# Minibinder substitutions against a Saprolegniaceae DUF4326 protein

The target is a DUF4326 domain-containing protein from Saprolegniaceae, possibly one domain of it: MLACPKCTIENPLDVTHCVCCNATLPPDARIRKLLHQVHSLTLELHDARATLASLAPRLDPPAAPPAPRAPPTTVVNLNAQSLRRMGYRSLDAWLAASPYHKYVGRGMAARNGKPTIAGSLWGNPFKIGRDGTRDEVVRQYRDHIRDKIARGDVDLSDVRGKVLGCWCKPEGCHGDVLAELADASNE

The starting design is a 65-residue minibinder: SKERIIRLIKFGKDIMEEALRLMEELAKSDYYSPAEKRRERRILERIYNEAKENVEQLIELLKAQ

Folding the sequences together gives this model.
Amino acid sequence: MLACPKCTIENPLDVTHCVCCNATLPPDARIRKLLHQVHSLTLELHDARATLASLAPRLDPPAAPPAPRAPPTTVVNLNAQSLRRMGYRSLDAWLAASPYHKYVGRGMAARNGKPTIAGSLWGNPFKIGRDGTRDEVVRQYRDHIRDKIARGDVDLSDVRGKVLGCWCKPEGCHGDVLAELADASNE
Amino acid sequence: SKERIIRLIKFGKDIMEEALRLMEELAKSDYYSPAEKRRERRILERIYNEAKENVEQLIELLKAQ
Repeated sequence: MLACPKCTIENPLDVTHCVCCNATLPPDARIRKLLHQVHSLTLELHDARATLASLAPRLDPPAAPPAPRAPPTTVVNLNAQSLRRMGYRSLDAWLAASPYHKYVGRGMAARNGKPTIAGSLWGNPFKIGRDGTRDEVVRQYRDHIRDKIARGDVDLSDVRGKVLGCWCKPEGCHGDVLAELADASNE
Repeated sequence: SKERIIRLIKFGKDIMEEALRLMEELAKSDYYSPAEKRRERRILERIYNEAKENVEQLIELLKAQ
């Protein structure tokens, strides 16, 4: 469900105008839905090819098609305003809505009725102010996470092609580093 | 199996059309900064191109039947 930014009435994710006040709704949720739809199409194509290959008599070996590529990795903010813009009532609703939604933030204690969320292995251990400016912290994170990947402590395939949830957008954040690295390794 | 492939081609074409429509809507949006518009447009372009490639491959698969 998508909360209208003008009247707060919840709308289906696929409508363009609020059912109550007719305000034009942000396209964000529809863009994310479409991203998942193209991924599903790619999986269906791969399955259809595999099925036909298993049934066909072997006359000549076909050129092997390239493996399906993951869709682009994207980053969203999970604060209440951003969740409402995307059409989610809560963080828990966002997490439950798709297996392609991945939390990449630090651990959070419950507050003001919000649930506790465990810290992600992908979380940024550096804090703006304490460890530097935003740009300095993001650079420190880049070195940090590249080292963890090189050690095998985390695997980029766990984030590739997913919608990564953090707390910083639209400002630059560690999620942008993850999306960049995941898409660069997409072969 | 022909019916599945035909449905998937339609689905892929619908994705392509929706991606183009969302690119137009994004350009007019008041909800996004210019930087966000560029980022989201690149995502939509990738969606369009991937759907187009999938549709082309599905058409070839349909011809093979």

All structures and binding effects described here are computed, and none is measured.

The site centers on a target helix with a hydrophobic stripe formed by Ile31, Leu34, Leu35, Val38, Leu41 and Leu45. Along its edges lie Arg30, Gln37, Thr42, Glu44, Asp47 and Arg49. The binder lays two helices against this stripe, while Tyr31 and Tyr32, in the loop between them, meet the proline-rich stretch just before the target helix. Each candidate is made from the current lead, initially the starting design, and compared with it.

## Ile43Leu + Asn54Asp

Predicted affinity following Ile43Leu + Asn54Asp turns out far lower, and the candidate cannot be placed reliably on the target. In the lead, binder Ile43 only grazes target Ile31 and Arg32. Binder Asn54, on the second helix, lies against target Leu41 and Leu45 and hydrogen-bonds to Thr42. A charge among those leucines is the likelier problem, though this pair cannot establish that.

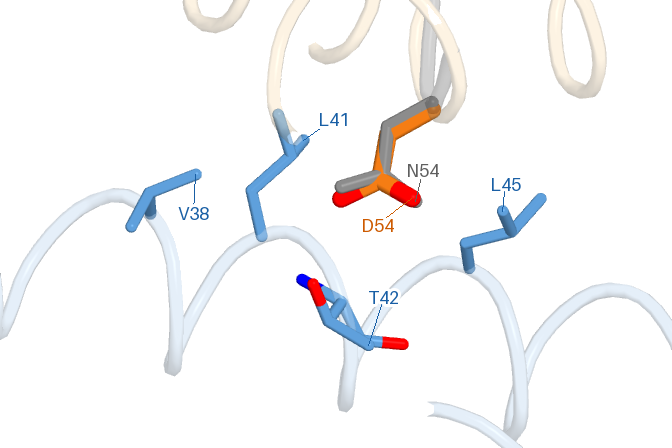
Asn54Asp, overlaid on the earlier pose near target Leu41, Thr42 and Leu45, with the old side chain gray, the new one orange and target residues blue. Each close-up shows one of several predicted models, with close polar atoms joined by dashes; the description keeps to bonds found in a majority of the models.

## Asn54Asp

For the Asn54Asp variant, predicted affinity declines steeply, again without a reliable pose, so this substitution is damaging by itself. Aspartate is nearly the same shape as asparagine, but it is charged and lacks the amide's hydrogen-bond donor. The position probably needs a neutral polar group that can pair with target Thr42 while sheltered among leucines.

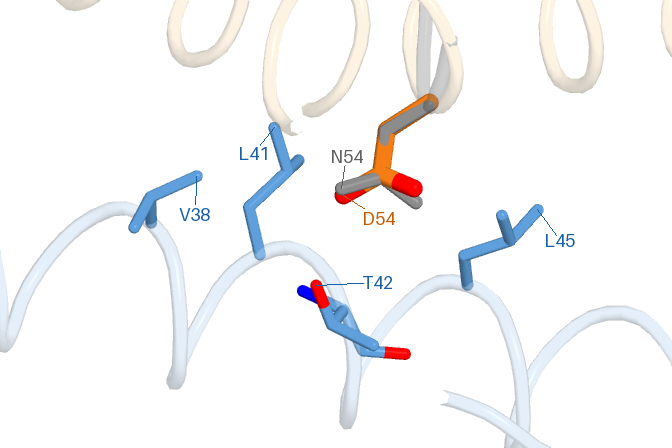
Asn54Asp, overlaid on the earlier pose beside target Val38, Leu41, Thr42 and Leu45.

## Ile15Met + Ile43Glu

Ile15Met + Ile43Glu leaves the design a much weaker predicted binder, with no dependable binding mode. Binder Ile15, on the first helix, nestles among target Leu34, Gln37, Val38 and Leu41, where a longer, more flexible methionine may fit poorly. Glu43 puts a charge near target Ile31. Either substitution could be responsible.

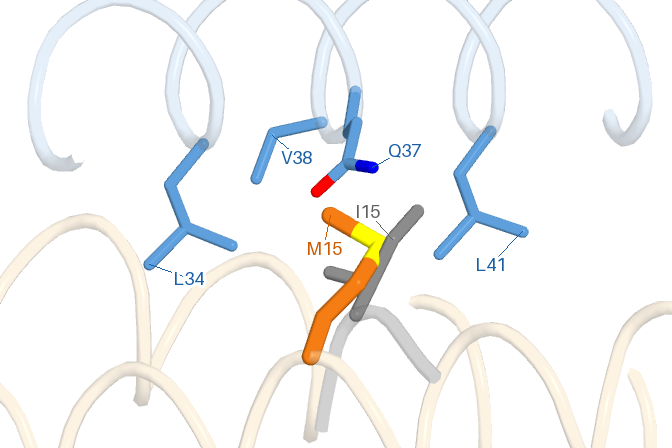
Ile15Met among target Leu34, Gln37, Val38 and Leu41.

## Glu25Arg + Leu61Ile

Modelled affinity following Glu25Arg + Leu61Ile turns out far lower, and the pose becomes uncertain. Binder Glu25 touches target Pro27 and forms a salt bridge with Arg30, which an arginine would be expected to repel. At the other end of the site, binder Leu61 covers target Ala48, Arg49 and Leu52, and isoleucine's branching may alter that fit. The two effects cannot be separated.

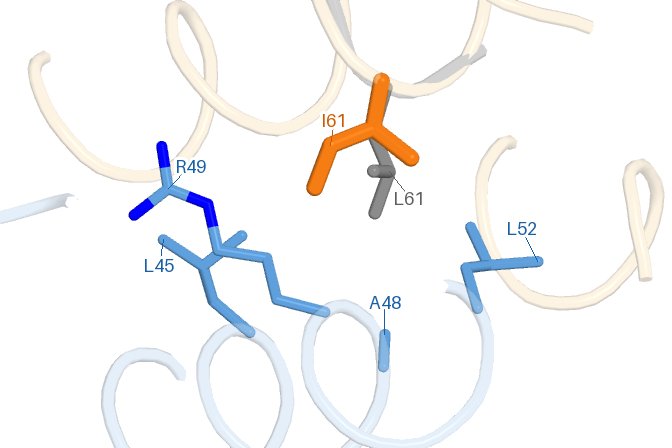
Leu61Ile, overlaid on the earlier pose near target Ala48, Arg49 and Leu52.

## Ile43Leu + Gln57His

For the Ile43Leu + Gln57His variant, predicted affinity improves, and this candidate becomes the current lead. Binder residue 43 trades its glancing contacts for packing against target Pro72 and Thr74. His57 keeps the glutamine's contact with target Leu45 and hydrogen bond to Arg49, and also leans against that arginine. Elsewhere, binder Glu36 gains a salt bridge with target Arg85. Fuller packing at either substituted position could explain the gain.

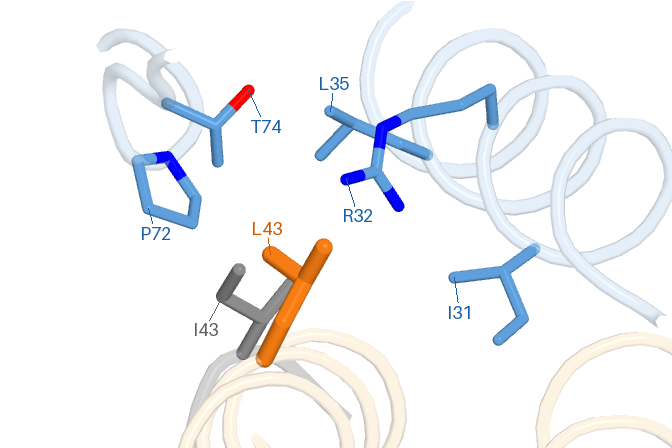
Ile43Leu with target Ile31, Arg32, Pro72 and Thr74.

## Ile15Leu + Asn54Leu

Ile15Leu + Asn54Leu makes for a much weaker predicted binder that finds no convincing position on the target. Leu54 matches the hydrophobic character of target Leu41 and Leu45 but cannot hydrogen-bond to Thr42. Leu15 changes the shape presented to the middle of the stripe. Hydrophobicity alone seems insufficient for at least one of these positions.

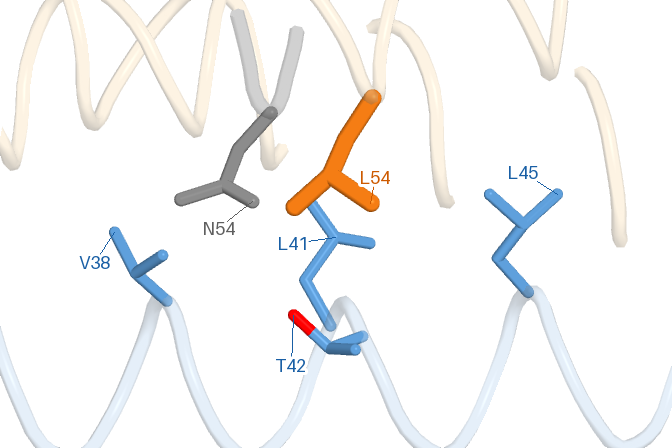
Asn54Leu beside target Leu41, Thr42 and Leu45.

## Leu43Gln + His57Asp

Computed affinity following Leu43Gln + His57Asp turns out lower. Binder Gln43 gives up target Pro72 and Thr74 and only brushes Ile31 and Leu35. Asp57 stays against target Leu45 and Arg49, replacing the hydrogen bond with a salt bridge. That pairing apparently does not offset the losses, which include binder Tyr31's hydrogen bond to the target Thr24 backbone and binder Glu36's bridge to Arg85.

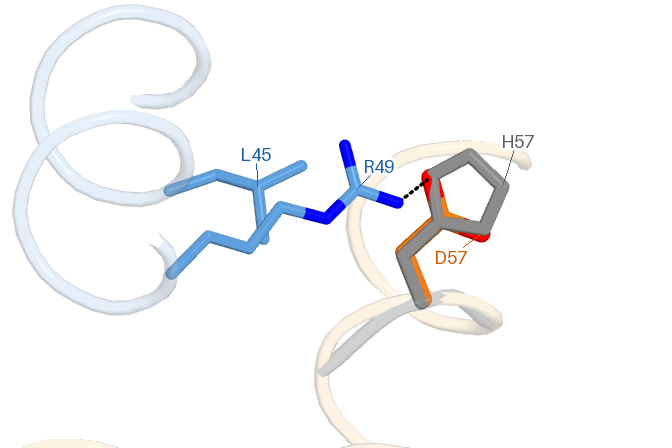
His57Asp beside target Leu45 and Arg49, with the old binder overlaid on the new pose.

## Arg39Gln

For the Arg39Gln variant, predicted affinity improves, making it the current lead. Binder Arg39, on the second helix, sits close to the like charge of target Lys169. Glutamine instead hydrogen-bonds to that lysine and rests against Pro170, suggesting that this target loop suits an uncharged neighbor. Binder Ala35 also reaches Pro170, and binder Tyr31 adds contacts with target Lys6 and Arg85, although binder Glu40 loses its salt bridge with target Arg32.

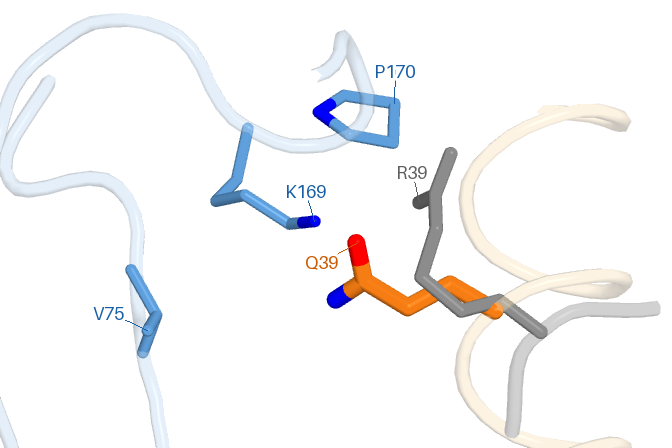
Arg39Gln with target Val75, Lys169 and Pro170.

## Gln39Glu

Gln39Glu leaves the design a far weaker predicted binder. A negative charge might seem a natural partner for target Lys169, yet Glu39 keeps no consistent contact with the target, losing both the hydrogen bond and Pro170. Binder Tyr31 also slips off target Lys6 and Arg85. The carboxylate may prefer solvent to the proline's nonpolar ring.

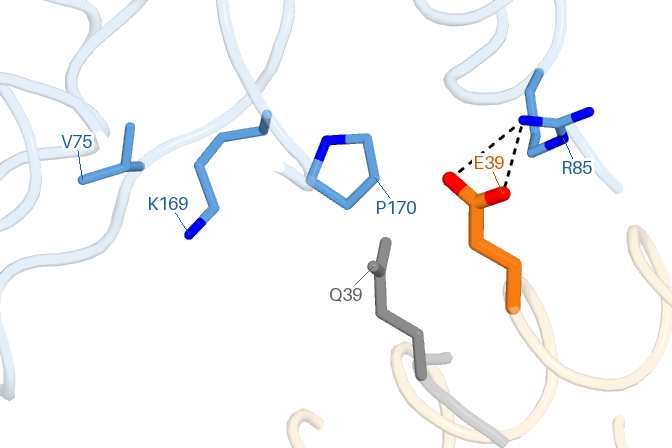
Gln39Glu near target Arg85, Lys169 and Pro170.

## Gln39Ile

Predicted affinity following Gln39Ile turns out essentially unchanged, and the current lead keeps Gln39. Isoleucine cannot hydrogen-bond to target Lys169, but it stays against Pro170. This suggests that the hydrogen bond is replaceable, and that what matters is an uncharged side chain seated on the proline.

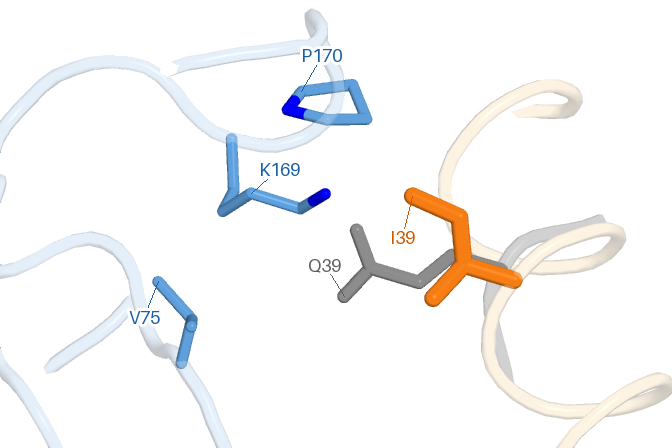
Gln39Ile with target Val75, Lys169 and Pro170.

## Ile15Leu + Tyr31Asp

For the Ile15Leu + Tyr31Asp variant, modelled affinity declines sharply. Binder Leu15 retains target Gln37 and Val38 but loses Leu34 and Leu41. In the binder loop, Tyr31 spans target Pro5, Lys6, Pro26 and Arg85 and hydrogen-bonds to the Thr24 backbone, whereas the small Asp31 makes only a backbone hydrogen bond to Arg85. Both substitutions shed packing, so both may contribute.

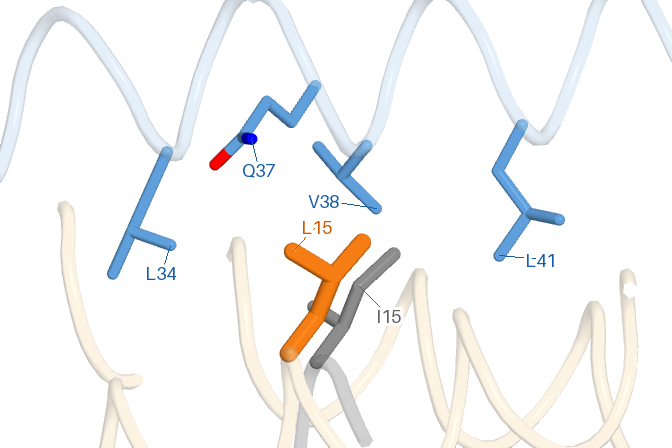
Ile15Leu among target Leu34, Gln37, Val38 and Leu41.

## Gln39Phe + Asn54Asp

Gln39Phe + Asn54Asp yields a much weaker predicted binder with no trustworthy pose. Asp54 again puts a charge where the binder's amide pairs with target Thr42. Since that substitution alone disrupts the starting design, this candidate says little about how phenylalanine suits target Lys169 and Pro170.

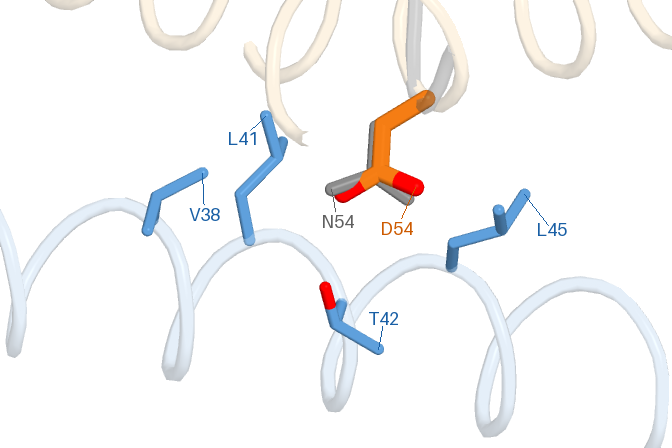
Asn54Asp, overlaid on the earlier pose near target Leu41, Thr42 and Leu45.

## Ala35Lys + Glu50Gln

Predicted affinity following Ala35Lys + Glu50Gln turns out higher, and this candidate is carried forward as the current lead. Binder Lys35 keeps the alanine's contact with target Pro170 and extends to a salt bridge with Glu171. Where binder Glu50 only skims target Val38, neutral Gln50 settles against it. Binder Gln39 now hydrogen-bonds to the Pro170 backbone. Adding a charge pair and removing a charge beside the stripe are both plausible benefits, but neither is tested alone.

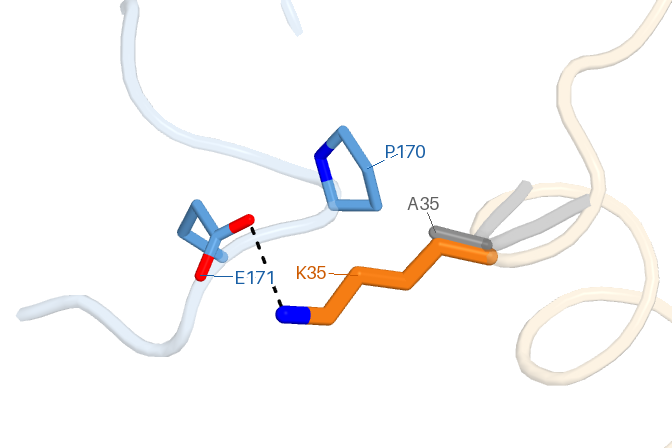
Ala35Lys beside target Pro170 and Glu171.

## Arg4Glu + Gln65Lys

For the Arg4Glu + Gln65Lys variant, computed affinity declines steeply. Binder Arg4, early in the first helix, forms salt bridges with target Glu44 and Asp47, while Glu4 holds no lasting contact. Residue 65, at the binder's tip, scarcely reaches target Leu52 in either form. The charge reversal beside an acidic patch is therefore the likelier cause. A new salt bridge from binder Arg46 to target Asp183 does not rescue the candidate.

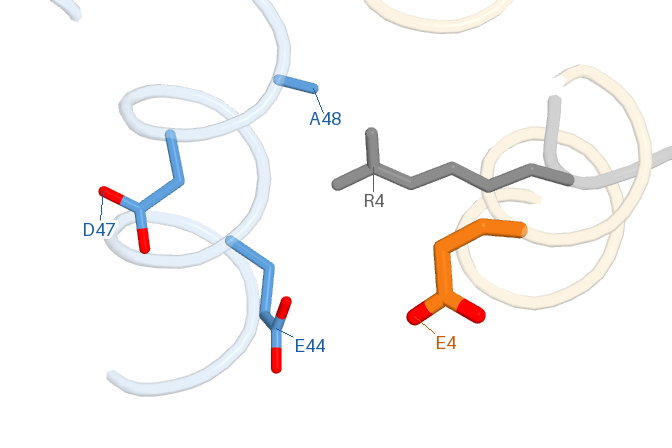
Arg4Glu near target Glu44, Asp47 and Ala48.

## Glu18Leu

Glu18Leu leaves the design a far weaker predicted binder, and its placement becomes unreliable. Binder Glu18, on the first helix, lies against target Leu34, so leucine looks like a reasonable match. That contact does not explain the result. The glutamate's charge may matter to the binder's own helix or to its orientation on the target.

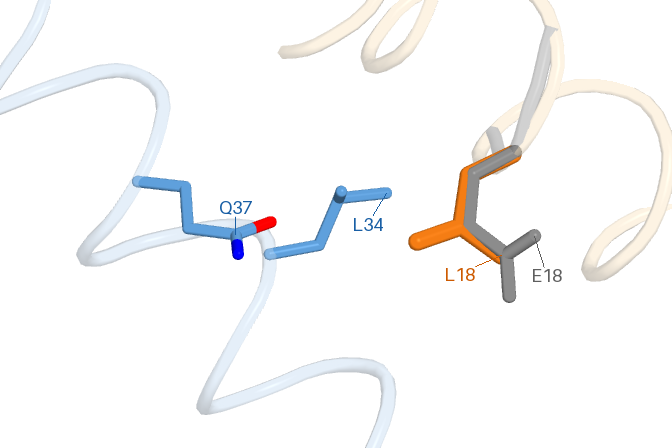
Glu18Leu, overlaid on the earlier pose near target Leu34 and Gln37.

## Ile15Thr + Leu22Gln

Modelled affinity following Ile15Thr + Leu22Gln turns out much lower. The smaller binder Thr15 only grazes target Leu34 and Val38. Binder Gln22 keeps the leucine's contact with target Arg30 and adds a hydrogen bond, but loses Ile31. Binder Glu25 loses its salt bridge with Arg30, and binder Tyr31 shifts from target Pro5 and Lys6 to Met86 and Gly87. Together, the polar replacements seem to loosen the first helix's hold on the stripe.

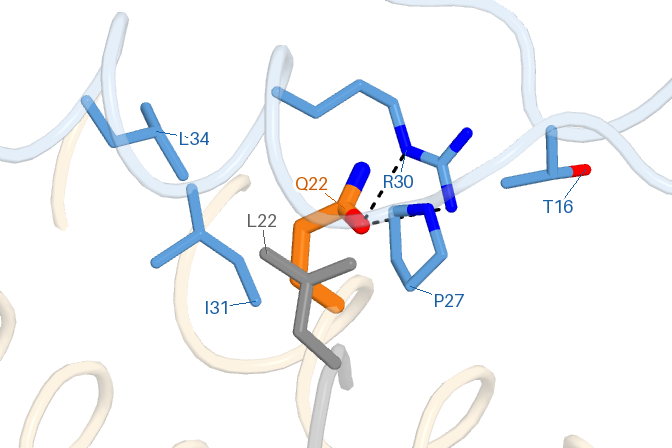
Leu22Gln with target Pro27, Arg30, Ile31 and Leu34.

## Glu18Gln + Glu40Leu

For the Glu18Gln + Glu40Leu variant, predicted affinity declines heavily, and no credible pose emerges. In the lead, binder Glu18 contacts target Leu34, while binder Glu40 has only a marginal contact with target Ile31. Glutamine preserves the shape at position 18, so the result is consistent with a need for charge there, but Leu40 could also be at fault.

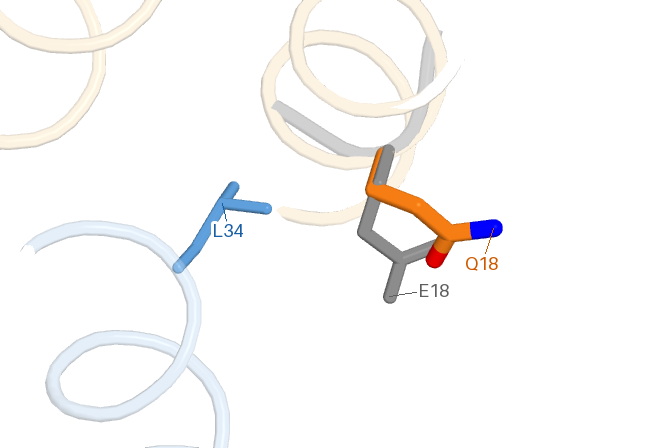
Glu18Gln, overlaid on the earlier pose beside target Leu34.

## Gln39Arg

Gln39Arg produces a much weaker predicted binder. The restored arginine forms a salt bridge with target Asp176, but gives up both the packing against Pro170 and the hydrogen bond to its backbone. Binder Arg46 also gains a bridge, to target Asp183. As with glutamate, a charged residue at position 39 fails to sit on the proline, and new salt bridges apparently cannot compensate.

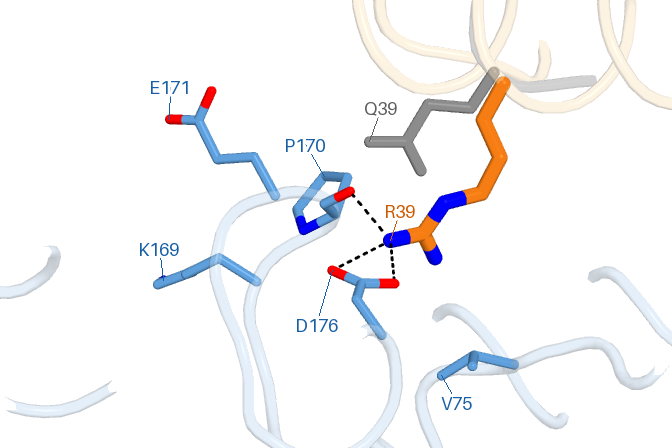
Gln39Arg near target Lys169, Pro170, Glu171 and Asp176.

## The final design

The best design carries Ala35Lys + Arg39Gln + Ile43Leu + Glu50Gln + Gln57His, all on the second helix. It is predicted to bind far better than the starting design, and its interface is modelled with confidence.

Final sequence: SKERIIRLIKFGKDIMEEALRLMEELAKSDYYSPKEKRQERRLLERIYNQAKENVEHLIELLKAQ

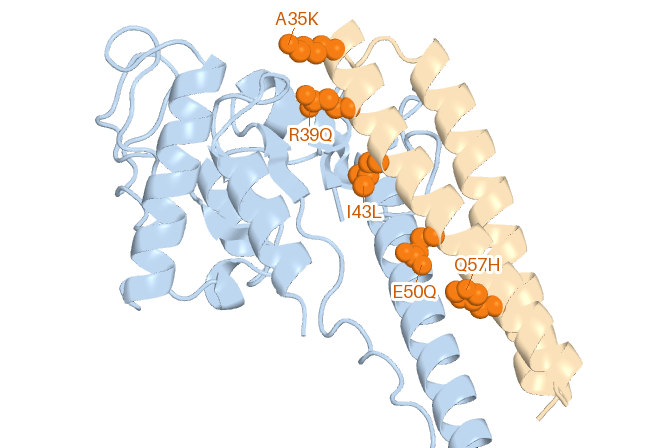
The final complex, with the target pale blue, the binder pale orange and the side chains that differ from the start as orange spheres.

## What this target wants from a binder

The predictions favor close hydrophobic coverage of the target helix, supplied by binder Leu8, Phe11, Ile15, Leu22, Leu43, Leu44, Ile47, Leu58 and Leu61. Leu43 lies against target Ile31 in the final model. Ile15 is central, and every candidate replacing it fares much worse, though always alongside another substitution. In the binder loop, Tyr31 and Tyr32 provide broad aromatic surfaces for the target's prolines and Arg85.

Beside the stripe, the models favor neutral polar side chains: binder Asn54 for target Thr42, Gln50 for Val38 and His57 for Arg49. Binder position 39 does best uncharged and against target Pro170, with glutamine and isoleucine about equal. Complementary charges belong at the rim, where binder Arg4 meets target Glu44 and Asp47, Glu25 meets Arg30, Lys35 meets Glu171 and Glu36 meets Arg85.

The clearest things to avoid, each shown by a single substitution, are aspartate at binder position 54, glutamate or arginine at 39, and leucine in place of Glu18. Paired substitutions also argue against reversing the charge of binder Arg4 or Glu25, or replacing Tyr31 with aspartate. The predictions do not favor a new salt bridge that comes at the expense of established packing.